Substitutions in an antibody Fv modelled against amicyanin-alpha

The site on amicyanin-alpha from Methylorubrum extorquens posed a mixed chemical problem. Its loops presented methionine, proline, leucine and phenylalanine beside strands bearing lysines and acidic residues, so a binder had to cover nonpolar surface while leaving nearby charges paired or solvated. All structures and effects described here were computed rather than measured.

Target sequence: AGALEAVQEAPAGSTEVKIAKMKFQTPEVRIKAGSAVTWTNTEALPHNVHFKSGPGVEKDVEGPMLRSNQTYSVKFNAPGTYDYICTPHPFMKGKVVVE

Starting Fv: VH: QVQLVQSGAEVKKPGSSVKVSCKASGGTSTSNPIHWVRQAPGQGLEWMGIINKKYLTAYYNQRFKGRVTITADESTSTAYMELSSLRSEDTAVYYCARGLLTPSLSSYFDVWGQGTLVTVSS VL: DIVMTQTPLSLSVTPGQPASISCRSSQSLVEFYGNNDLHWYLQKPGQSPQLLIYEASKRASGVPDRFSGSGSGTDFTLKISRVEAEDVGVYYCMQFLELPVTFGQGTKLEIK

Computed backbone of the complex, before any changes:
Amino acid sequence: AGALEAVQEAPAGSTEVKIAKMKFQTPEVRIKAGSAVTWTNTEALPHNVHFKSGPGVEKDVEGPMLRSNQTYSVKFNAPGTYDYICTPHPFMKGKVVVE
Amino acid sequence: QVQLVQSGAEVKKPGSSVKVSCKASGGTSTSNPIHWVRQAPGQGLEWMGIINKKYLTAYYNQRFKGRVTITADESTSTAYMELSSLRSEDTAVYYCARGLLTPSLSSYFDVWGQGTLVTVSS
Amino acid sequence: DIVMTQTPLSLSVTPGQPASISCRSSQSLVEFYGNNDLHWYLQKPGQSPQLLIYEASKRASGVPDRFSGSGSGTDFTLKISRVEAEDVGVYYCMQFLELPVTFGQGTKLEIK
């Protein structure tokens, strides 16, 4: 499996990051390899998760645009730091540290 | 060389609305947002909101309680700011500014429009 | 909202002498990559603001090296090593760590 994998459903026990007020509400998340993070857009403006760097991120990995209450889940298989932004709002930033 | 050119000065009555335009020229950037900042006479700078022209997503300073609407027309590279229910304290110079994202992912305003004076008086 | 406080609010400086402007934020401006999301602008009389310093200490293109920025966290300083007549105007610090974007009150610099 690749260093990061989009998954259809939020795995049980995944770490949640809420998107609200033009921010990733938990901008730094630390997880173990093989764990998942689930982003939930809780506001009316559309947002996504657009990875800019990290293991397996040779070029941008742009997640789908999330409308209100939609989610995006990613399993992280390789240790390292995965930096991301919101594509339409690039000042919104976060990272997943995988240990 | 990117330039931001704004519409001309306006005089308005209390309770009315004003719509200021901001046209980008001299360069292309589909992902750079446009911000609106105002400055009352003799006062400092106050951020009003932001729009991404490509995605047409806008976000507002809550101090304006829904009186501000920011829109854009990608085909003309023009952003607009409309302020409604005008009060005398809305008399100010209104600036548009282009946001720029650094490689380290922080943001600042690198290009400003010339400003548009809006005077609200009875 | 992050409150930005500048001191002094006005300065009167003899040409050739140094000037120093302080900016304090109500919370740390260090973002999780370690950069300070603090920027300095100059608004010359009758003009729009123009960028001087970004990320606390980096000079914008075309800005003379007599301008320097320093500081981290909540306390930041803009210095002009030798003030020239073209430096008159109002200096603003700005944070973009979170929305709304906020500015200091401004520091008016005059030549005496």

Binder residues are marked HC (heavy chain) or LC (light chain) and numbered sequentially along each chain. In the starting model, CDR-H2 met the target loops around P46 and P88, while HC I50, LC F96 and LC L99 gathered around target F91. CDR-L1 lay against the target strand from K93 to K95.

In step 1, HC Y108→F + LC Y33→F left the predicted affinity about the same. HC 108 made no steady target contact as either residue. LC Y33 had donated or accepted hydrogen bonds with target D83 and the G94 backbone; phenylalanine lost these but still rested against D83 and K93, suggesting that the hydroxyl contributed little. The starting design remained the current lead.

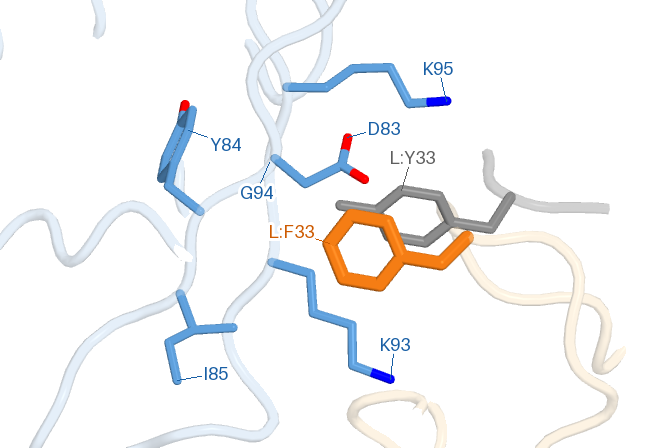
LC Y33→F near target D83, K93 and G94, with the old side chain in gray, the new one in orange and target residues in blue. Dashes in these pictures mark polar contacts in a single prediction; a bond that most other predictions lack is treated as absent in the text.

In step 2, the HC N52→I + LC F32→E variant was predicted to perform far worse than the current lead. HC N52 had hydrogen-bonded to the backbone of target P88, and LC F32 had covered target P27 and K93 to K95. The variant could not be placed reliably on the target, and the effects of removing the amide and adding a charge could not be separated.

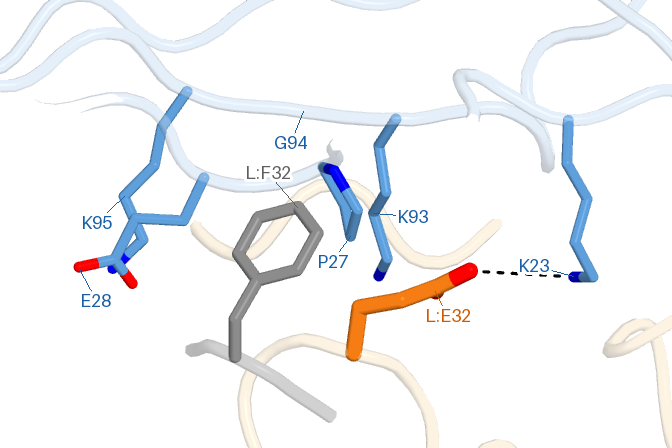
LC F32→E near target P27, E28 and K93 to K95.

In step 3, our model estimated that LC Y33→F alone did not appreciably change binding. The ring lay against target D83 and K93 to K95 without the former hydrogen bonds. Such bonds may gain little when water can satisfy the same groups. The substitution was not retained.

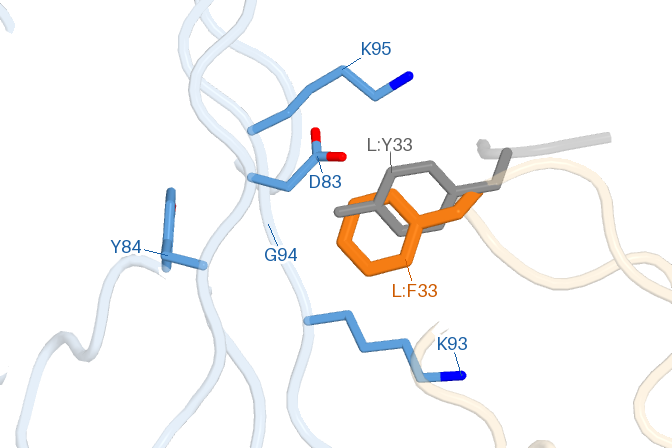
LC Y33→F beside target D83, Y84 and K93 to K95.

After HC Y59→S in step 4, the predicted affinity was lower than that of the current lead. Tyrosine had lain against target M22 and L45, whereas serine only grazed M22 and H89, and hydrogen bonds from HC N52 and HC T57 also disappeared. Serine was probably too small to cover this nonpolar patch.

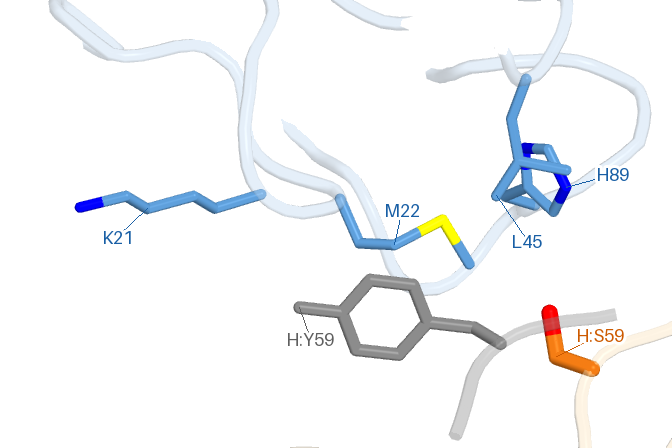
HC Y59→S near target M22, L45 and H89.

In step 5, the HC L101→V + LC Y33→F variant performed worse in the model than the current lead. HC L101 had contacted target P90, but the variant gave no dependable binding geometry for comparison. Because LC Y33→F alone had been neutral, the shorter, β-branched valine was the likelier cause, although it was not tested separately.

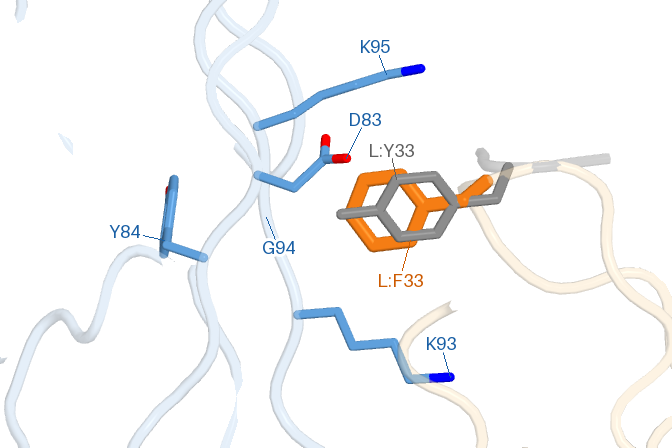
LC Y33→F with target D83, K93 and G94.

In step 6, we estimated that HC T57→Y + LC Y33→S left binding essentially unchanged. HC Y57 contacted target L45 and P46 but gave up threonine's hydrogen bond to H89, while LC S33 only brushed target D83 and K95. Either both positions were tolerant or their effects cancelled. Neither substitution was carried forward.

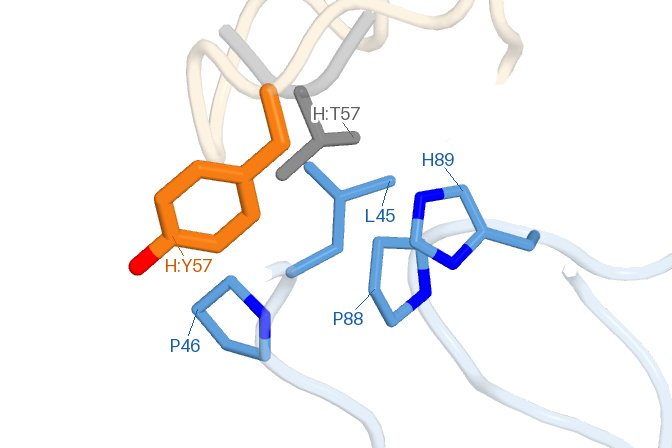
HC T57→Y near target L45, P46 and H89.

After HC I50→L in step 7, the predicted affinity was higher, and this variant became the current lead. Both isomers contacted target F91, and the only other change was loss of the backbone hydrogen bond from LC F32 to target K95. The contacts therefore did not explain the gain, though branching farther from the backbone may have suited the F91 ring better.

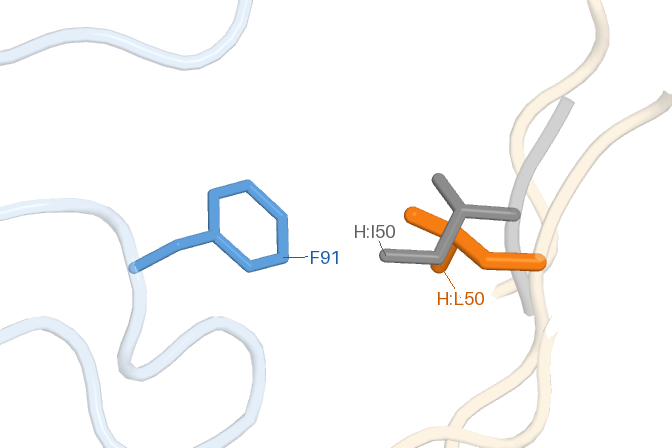
HC I50→L beside target F91.

In step 8, the LC L99→W variant was predicted to perform far worse than the current lead. Leucine had touched both target M22 and F91, and with tryptophan no reliable complex emerged. The indole was probably too large for the space beside these residues.

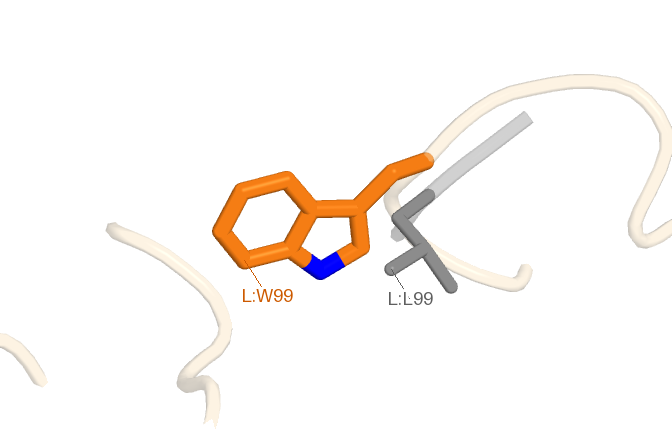
LC L99→W, with the old binder laid onto the new pose and no target residue close enough to be drawn.

In step 9, our model estimated that LC F32→V greatly boosted binding, and it joined HC L50 in the current lead. Valine kept the contacts with target P27 and K93 to K95, added E28 and restored the backbone hydrogen bond to K95. Elsewhere, HC S107 reached target F91, although the salt bridge from LC E31 to target K93 was lost. A compact side chain may have let CDR-L1 settle more comfortably against the strand.

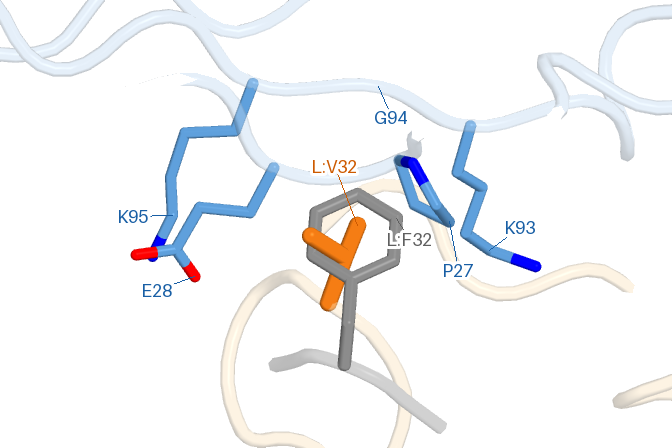
LC F32→V among target P27, E28 and K93 to K95.

After LC V32→Y in step 10, the predicted affinity was far lower, so valine stayed. Tyrosine formed a hydrogen bond to target E28 but lost the contacts with K93 and G94 and the backbone bond to K95. The bulky ring appeared to fit poorly along the strand, at a cost that the new polar bond did not repay.

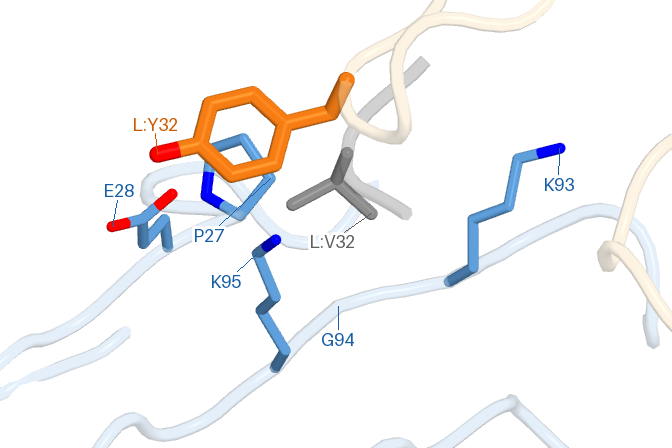
LC V32→Y among target P27, E28 and K93 to K95.

In step 11, the HC S107→T variant performed on par with the current lead in the model and was not retained. Both residues touched target F91, and the added methyl group brought no evident advantage.

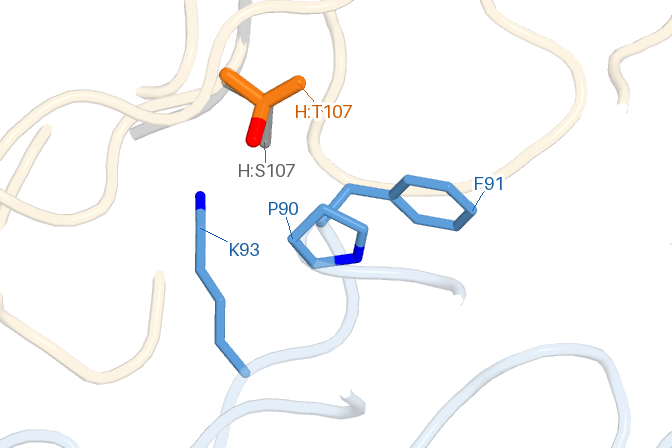
HC S107→T near target P90, F91 and K93.

In step 12, we estimated that HC P33→L + LC Y33→F slightly boosted binding, and both entered the current lead. HC P33 had contacted target P90, whereas leucine joined the nonpolar group around F91. LC F33 kept its contacts with target D83 and K93 but lost hydrogen bonds to the Y84 and G94 backbones. Given the earlier neutrality of LC Y33→F, the leucine was a plausible source of the small gain, but no variant isolated it.

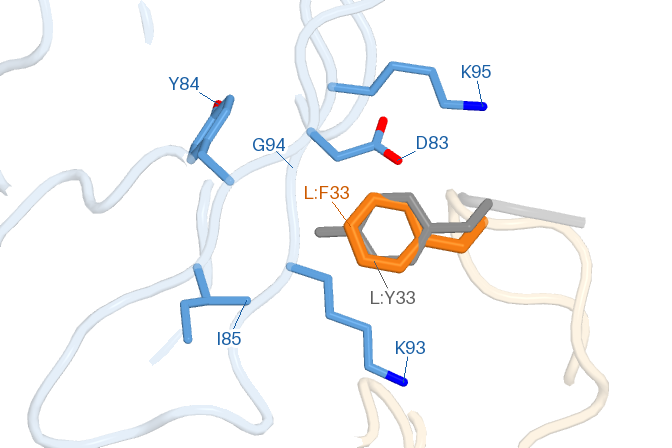
LC Y33→F near target D83, Y84, K93 and G94.

After LC V32→F in step 13, the predicted affinity was far lower than that of the current lead. Phenylalanine lost the contact with target E28, and HC Y59 lost those with target K21 and L45. The backbone hydrogen bond to target K95 persisted, suggesting that valine's advantage lay in its size and shape more than in that bond.

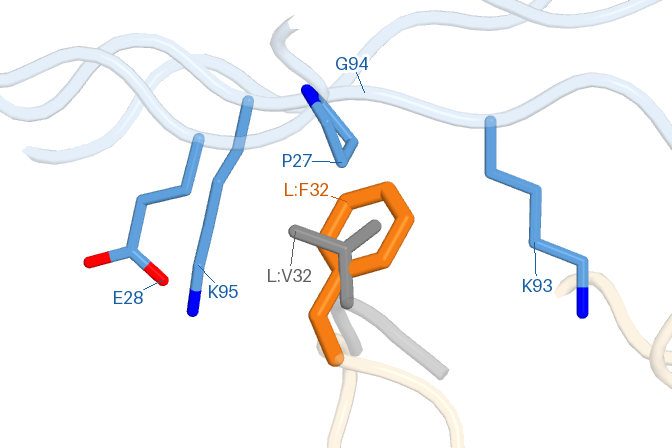
LC V32→F among target P27, E28 and K93 to K95.

In step 14, the HC T57→V variant was predicted to perform about as well as the current lead, which was kept. Valine, similar in shape to threonine, preserved the contacts with target L45 and P46 but lost the hydrogen bond to H89. That bond thus appeared dispensable.

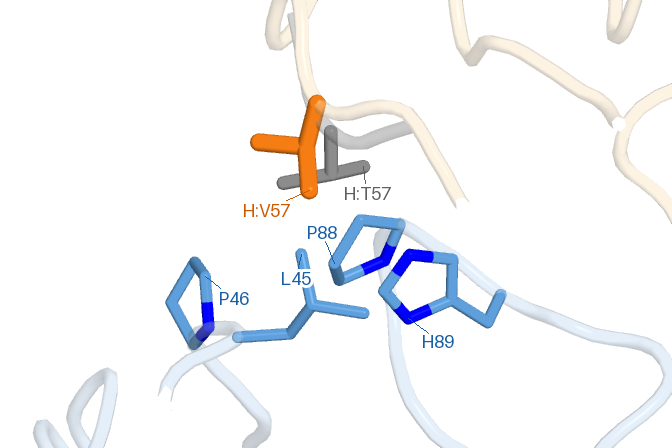
HC T57→V beside target L45, P46 and H89.

In step 15, our model estimated that HC T57→S + LC E31→D made little difference to binding, and neither was retained. HC S57 kept the contact with target P46 and the hydrogen bond to H89 but no longer reached L45. LC D31 formed a salt bridge with target K93, which glutamate had only grazed. These changes may have been individually small or may have offset each other.

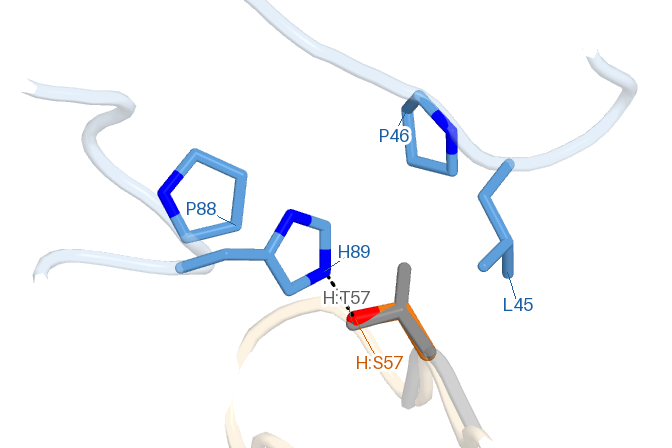
HC T57→S beside target L45, P46 and H89.

The best design was the lead from step 12, carrying HC P33→L + HC I50→L + LC F32→V + LC Y33→F. It was predicted to bind far better than the starting Fv, and its interface was modelled with confidence.

Final Fv: VH: QVQLVQSGAEVKKPGSSVKVSCKASGGTSTSNLIHWVRQAPGQGLEWMGLINKKYLTAYYNQRFKGRVTITADESTSTAYMELSSLRSEDTAVYYCARGLLTPSLSSYFDVWGQGTLVTVSS VL: DIVMTQTPLSLSVTPGQPASISCRSSQSLVEVFGNNDLHWYLQKPGQSPQLLIYEASKRASGVPDRFSGSGSGTDFTLKISRVEAEDVGVYYCMQFLELPVTFGQGTKLEIK

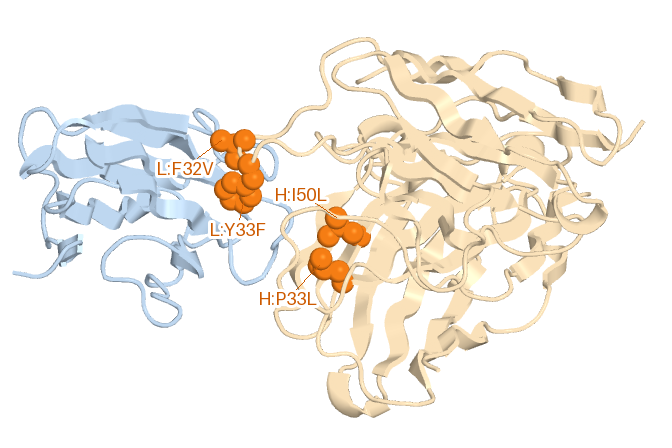
The whole final complex, with the target in pale blue, the binder in pale orange and the side chains that differ from the start as orange spheres.

Overall, the predictions favored closely fitted nonpolar contact over additional polar bonds. The clearest preference was for compact valine at LC 32, against target P27, E28 and the K93 to K95 strand. Around target F91, they favored leucine at HC 50 and LC 99, and more tentatively at HC 33, alongside the unvaried LC F96. Tyrosine was preferred to serine at HC 59, over target M22 and L45, and paired substitutions gave weaker grounds for keeping HC N52 and HC L101. HC 57, HC 107 and LC 33 tolerated the alternatives tried. The changes to avoid, according to the models, were an aromatic ring at LC 32, tryptophan at LC 99 and a small polar side chain at HC 59.